Student: In the starting design, a lysine on one of the target's helices lies against both a phenylalanine and a tyrosine of the binder. The target is a HEPN domain-containing protein from the Asgard group, with this sequence: MFDTEEYNRWMNEANNTFKSAIVDKENGFYNWCCFKCHQAAEFAIKALLYGLGSTPFGNSLTKMVNDLKNQKMNVSLILTSCKKLDLHYIPSRYPNAHPTGSPFEYHDEKIAGDALENAKKILDFVEENKK

The binder is a 94-residue minibinder that starts as: QYLVIPVDGEEVSRDIKNDDDLREFVEEIVNQIKSSFEGGEEIEVDVDKLFNFAKEQVDKYMNGEISDKQFGGKALYFKLMVYDQVEEWLKANQ

Folding the sequences together gives this model.
């Protein structure tokens, strides 16, 4: 039986985080926009997994979306979006994940716009596949 | 010039002495990305376009026209370009 209450809790957080990412892009905080796009997508995928009674692990969108595939969901529509957004996730214990400098200096408006588009695709996919 | 780029939790690296080395490096990055998809060996990308972008950025970096930080951003953008081409191929061939 689908856990609609748990789904809504996580999906509400996904939607709020996505709105916050838009504000960051509008204010020139492109690295924060990209990070929040990853977080919003993470919350959305977790919403669907928890709704299905699964227990997702970690922060990799790519790994978690494979759990949806194991639930016989057609994830081909969002796999590239998950992989692209995973490029923006930097675990807190790896502050120098970029080869030569601060991760905040590598992002621009175009990259942030791309992140928002991919996060939107994932959120829409999750809402369309809710039971 | 020794280049390293993280791809999907792994590292791709190569000592670049000429354009052929750079093209092989680009191809290796593309193949690493493609291998993360089922049937990825069938995915077609415009390697010449990817190579031309990479060469432009590497030449600028070696000439001092862009900083280490800017070059890192170009590496990120390069990976996004590869995924964009993969996505286009998948949409056309599903």
């Amino acid at each position: 039986m689908f856990d609609t209450e748990e789904y809504n809790r996580w999906m509400n957080e996904a939607n709020n985080t996505f709105k916050s990412a838009i504000v960051d892009k509008e204010n020139g905080f492109y690295n924060w926009c990209c990070f929040k796009c990853h977080q919003a997508a993470e919350f959305a995928i977790k919403a669907l997994l928890y709704g299905l009674g699964s227990t997702p692990f970690g922060n990799s969108l790519t790994k978690m979306v494979n759990d949806l595939k194991n639930q016989k969901m057609n994830v081909s529509l969002i796999l590239t979006s998950c992989k692209k957004l995973d490029l923006h996730y930097i675990p807190s214990r790896y502050p120098n994940a970029h080869p030569t400098g601060s991760p905040f200096e590598y992002h621009d408006e175009k990259i942030a716009g791309d992140a928002l588009e991919n996060a939107k695709k994932i959120l829409d996919f999750v809402e369309e596949n809710k039971k | 010039q020794y280049l390293v780029i993280p791809v999907d939790g792994e590292e791709v690296s190569r000592d670049i002495k000429n354009d052929d080395d750079l093209r092989e490096f680009v191809e290796e990055i593309v193949n690493q990305i493609k291998s993360s998809f089922e049937g990825g060996e069938e995915i077609e990308v415009d390697v010449d376009k990817l190579f031309n972008f990479a060469k432009e950025q590497v030449d600028k970096y070696m000439n001092g026209e862009i900083s280490d930080k800017q070059f890192g951003g170009k590496a990120l953008y390069f990976k996004l370009m590869v995924y964009d081409q993969v996505e286009e191929w998948l949409k056309a061939n599903q």

Tutor: That lysine is the target's K83. The binder meets the site mainly through its third helix and the stretch where its first helix ends in a loop. Every structure and binding effect we discuss is a prediction, with no measurement behind it.

Student: What happens with D to S at position 68? The binder's D68, in the third helix, has no lasting contact with the target.

Tutor: Predicted binding stays about the same. S68 only grazes the target's F104, and the starting design remains the current lead.

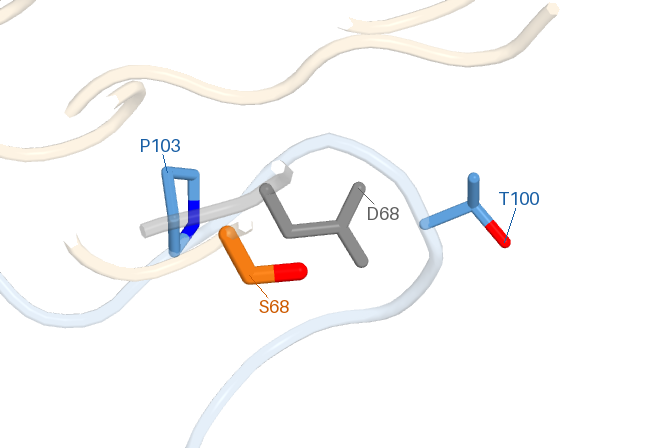
D to S at position 68 near the target's T100 and P103, with the old side chain gray, the new one orange and target residues blue. Here and below, any dashes link polar atoms that lie close in one sampled model; a bond that most other predictions lack is treated as absent in the text.

Student: And F to V at position 37? This loop phenylalanine rests against the target's L79, T80 and K83.

Tutor: The predicted effect is strongly negative, and the model finds no reliable placement for the variant. Valine is hydrophobic too, but probably too short to cover the surface that the ring spans.

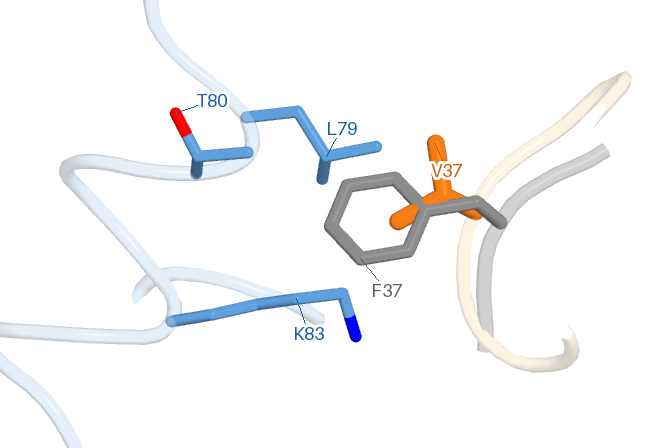
F to V at position 37, with the target's L79, T80 and K83.

Student: Beside it, S36 in the binder's first helix hydrogen-bonds to the target's K83. What about S to H at position 36?

Tutor: That variant is predicted to bind more weakly. H36 just brushes the lysine and the hydrogen bond is gone, perhaps because the bulkier ring cannot put a polar atom where the hydroxyl sits.

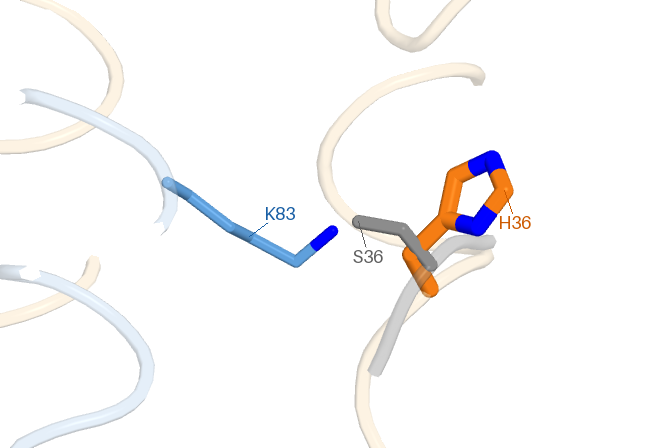
S to H at position 36, beside the target's K83.

Student: Suppose that hydrogen-bonding serine changes another way, with S to D at position 36.

Tutor: It is less likely to bind, by the model. D36 lies against the target's K83 and forms a salt bridge, but the binder's L80 loses contact with the target's L87. Taken with the histidine, this suggests that a small, neutral side chain fits best, even next to a positive charge.

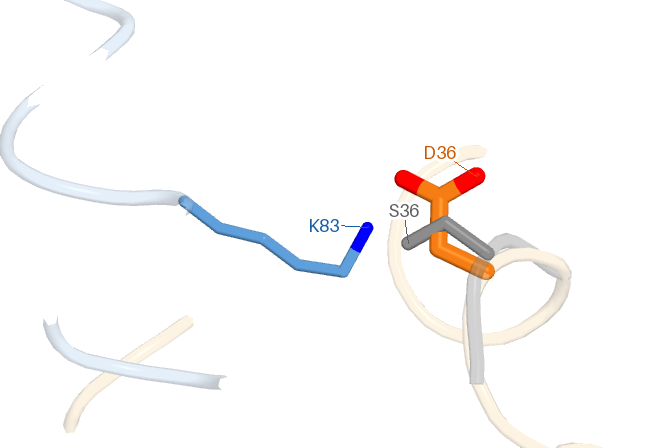
S to D at position 36, beside the target's K83.

Student: Back at the binder's D68, which has no stable partner, what does D to E at position 68 do?

Tutor: The prediction hardly moves. The binder shifts its position on the target, yet E68 finds no stable partner either. Neither substitution here suggests that this side chain matters much.

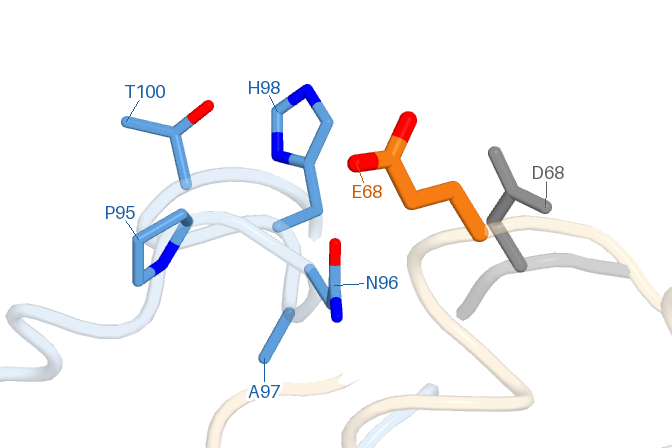
D to E at position 68, near the target's P95, N96, A97, H98 and T100.

Student: The binder's K79, in the third helix, leans on the target's L87. How does K to F at position 79 fare?

Tutor: It is predicted to bind about as well as the current lead. F79 keeps that contact and reaches the target's Y94. Elsewhere, the binder's D8 gains a salt bridge to the target's K83, while the binder's Y77 loses a hydrogen bond to the target's K110. The gains and the loss may cancel.

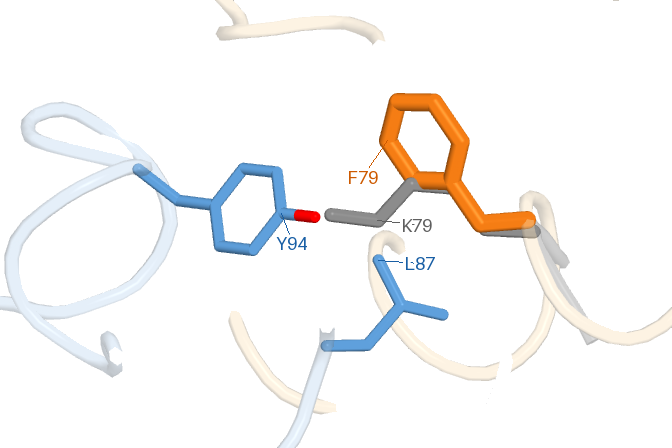
K to F at position 79, with the target's L87 and Y94.

Student: What about E to T at position 38? That loop glutamate forms a salt bridge with the target's K69.

Tutor: The predicted effect is negative, and the variant's placement becomes uncertain. Threonine is shorter and uncharged, so losing the salt bridge is a plausible cause.

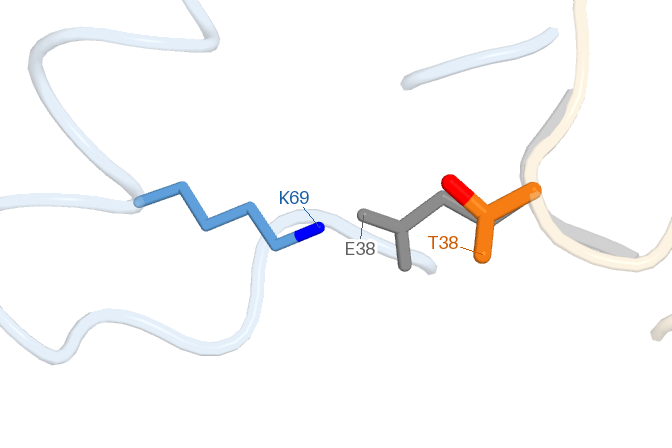
E to T at position 38, with the target's K69.

Student: The binder's Y83, in the third helix, lies across the target's K83, K84 and L87. What comes of Y to E at position 83?

Tutor: By the model, it is far less likely to bind, and no dependable arrangement of the complex emerges. An acid might seem suited to lysines, but their long hydrocarbon stems also form a nonpolar surface with the leucine. A ring probably covers that surface as glutamate cannot.

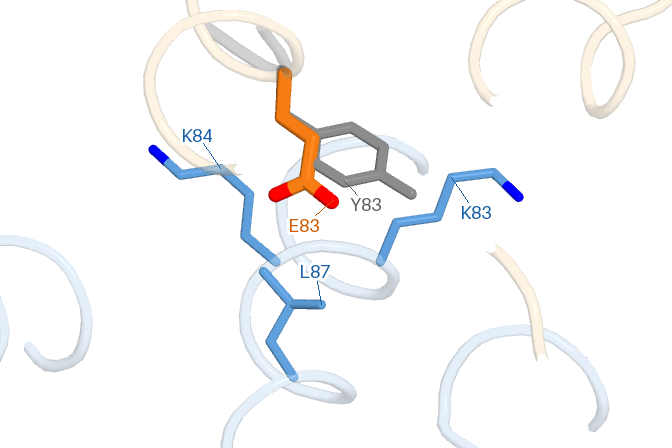
Y to E at position 83, with the variant overlaid on the earlier design's pose beside the target's K83, K84 and L87.

Student: Returning to the binder lysine that touches the target's L87, what about K to L at position 79?

Tutor: This variant is predicted to bind more tightly and becomes the current lead. The new leucine keeps the contact with L87. The binder's P6 and L76 now meet the target's F104 and H88, respectively, and the binder's D8 pairs with the target's K83. That salt bridge also appears with phenylalanine, so it is unlikely to explain the gain alone. Leucine may simply fit this nonpolar spot better than a charged chain or a large ring.

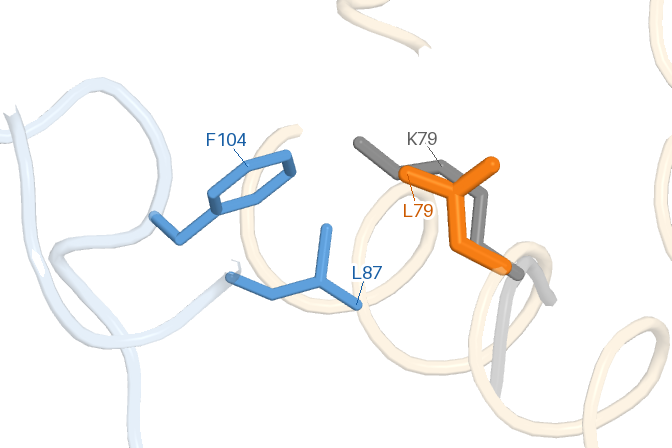
K to L at position 79, with the target's L87 and F104.

Student: On that lead, what does F to Y at position 37 do? The old ring sits on the target's L79, T80 and K83.

Tutor: The predicted effect is positive, and the current lead now carries both substitutions. Y37 still rests on the target's L79 and K83, and it hydrogen-bonds to T80. Tyrosine seems to keep the coverage that valine lacks while adding a polar link.

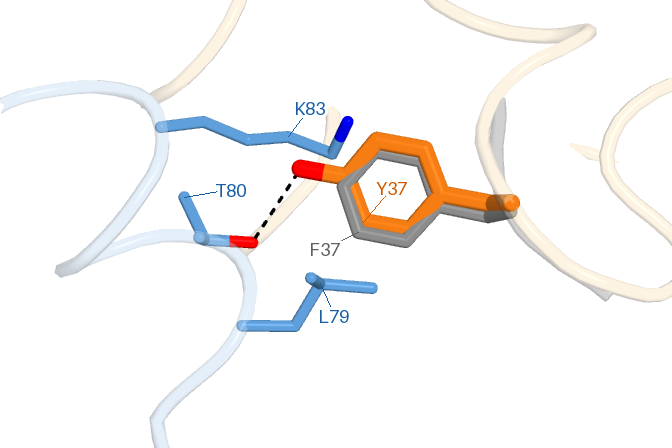
F to Y at position 37, with the target's L79, T80 and K83.

Student: The binder's D8, in a loop, now has its salt bridge to the target's K83. What about D to E at position 8?

Tutor: The variant is more likely to bind, by the model, so this substitution joins the current lead too. E8 keeps the salt bridge and also nestles against the lysine, although the binder's L76 loses touch with the target's H88. The extra methylene probably gives the acid a more comfortable reach.

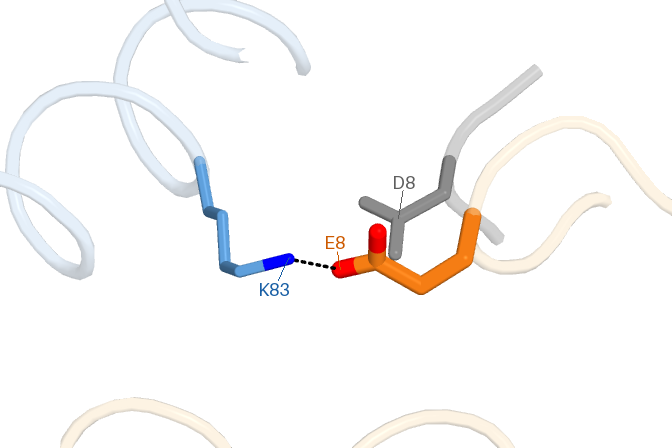
D to E at position 8, with the target's K83.

Student: The binder's D84, in the third helix, pairs with the target's K84 but sits near the similarly charged D114. How does D to Y at position 84 turn out?

Tutor: It is predicted to bind more weakly. Y84 makes no lasting contact with the target. The salt bridge appears to be worth more than relief from the nearby negative charge.

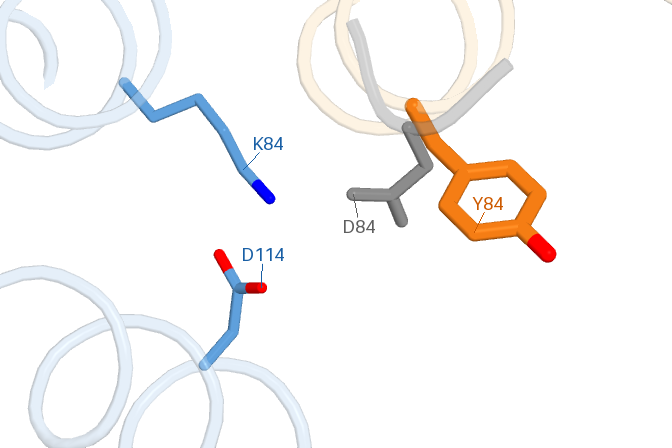
D to Y at position 84, with the target's K84 and D114.

Student: What about E to K at position 42, a binder loop residue with no regular contact with the target?

Tutor: The predicted effect is essentially neutral. K42 also stays clear of the target, which is presumably why reversing the charge matters so little.

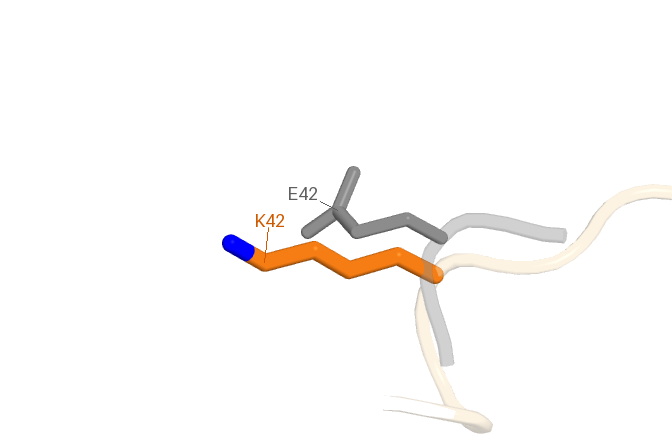
E to K at position 42, with no target residue close enough to draw.

Student: And Q to E at position 70? That glutamine in the binder's third helix has no settled partner on the target.

Tutor: The variant is about as likely to bind as the current lead, by the model. E70 skims the target's Y106, apparently too lightly to count.

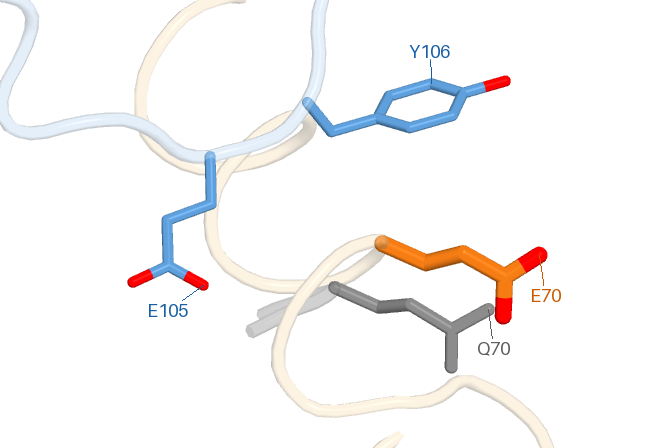
Q to E at position 70, near the target's E105 and Y106.

Student: In the same helix, the binder's Y77 rests on the target's I111. What follows from Y to E at position 77?

Tutor: Predicted binding is little changed, so the tyrosine stays. E77 gives up that contact and sits near the target's D108, another acid. Meanwhile, the binder's L76 and L79 pick up the target's H88 and F104, respectively, which may compensate.

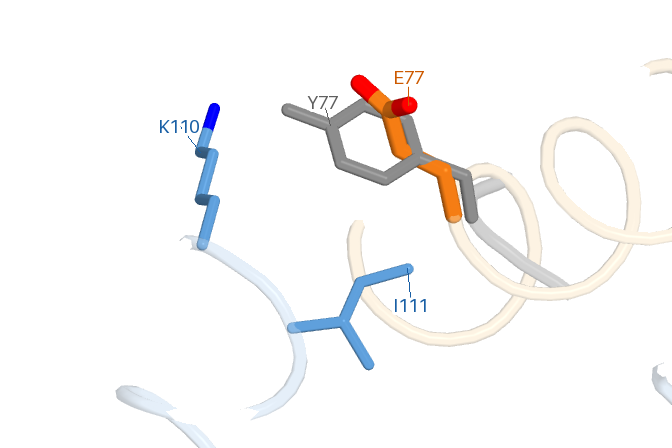
Y to E at position 77, with the target's K110 and I111.

Student: What about Q to N at position 57, in the binder's second helix, where the glutamine makes no consistent contact with the target?

Tutor: The model shows no real difference. N57 makes none either, and the binder's Y83 loses its contact with the target's T80 at no evident cost.

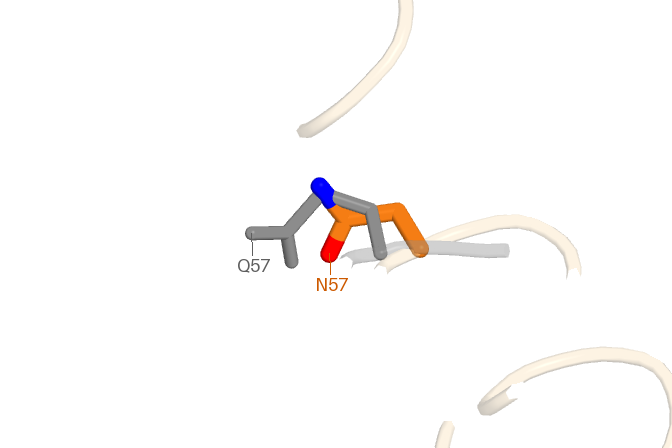
Q to N at position 57, with no target residue close enough to draw.

Student: Which design comes out best overall?

Tutor: The one combining K to L at position 79, F to Y at position 37 and D to E at position 8. It is predicted to bind far more tightly than the starting design, and the model is confident about its interface. Its sequence is: QYLVIPVEGEEVSRDIKNDDDLREFVEEIVNQIKSSYEGGEEIEVDVDKLFNFAKEQVDKYMNGEISDKQFGGKALYFLLMVYDQVEEWLKANQ

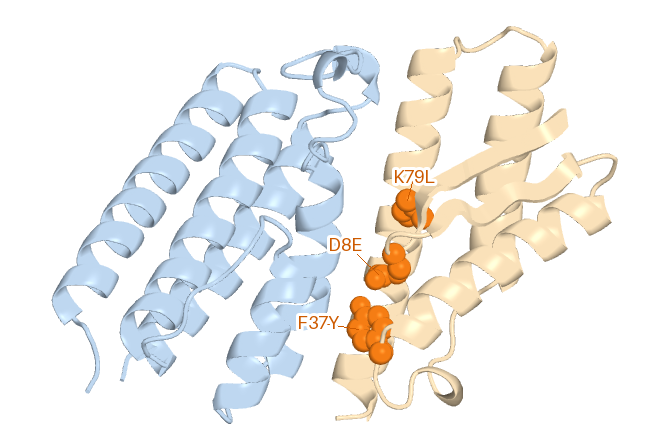
The whole final complex, with the target pale blue, the binder pale orange and side chains that differ from the start as orange spheres.

Student: So what does this target want from a binder?

Tutor: The predictions favor aromatic rings against the helix bearing the target's K83: tyrosine at binder position 83, and another at 37, where it can hydrogen-bond to the target's T80. Around that lysine, they prefer a small serine at binder position 36 and glutamate over aspartate at 8.

They also favor leucine at binder position 79, against the target's L87. The binder's L76 and L80 share that contact, and its E87 pairs with the target's K121, though no variant tests those positions. Acids at binder positions 38 and 84 appear worth keeping for the target's K69 and K84.

The predictions argue against replacing the ring at binder position 37 with a short side chain, swapping the ring at 83 for an acid, putting histidine or aspartate at 36, or giving up the salt bridges at 38 and 84. Binder positions 42, 57, 68, 70 and 77 tolerate the substitutions tried, with no clear predicted gain.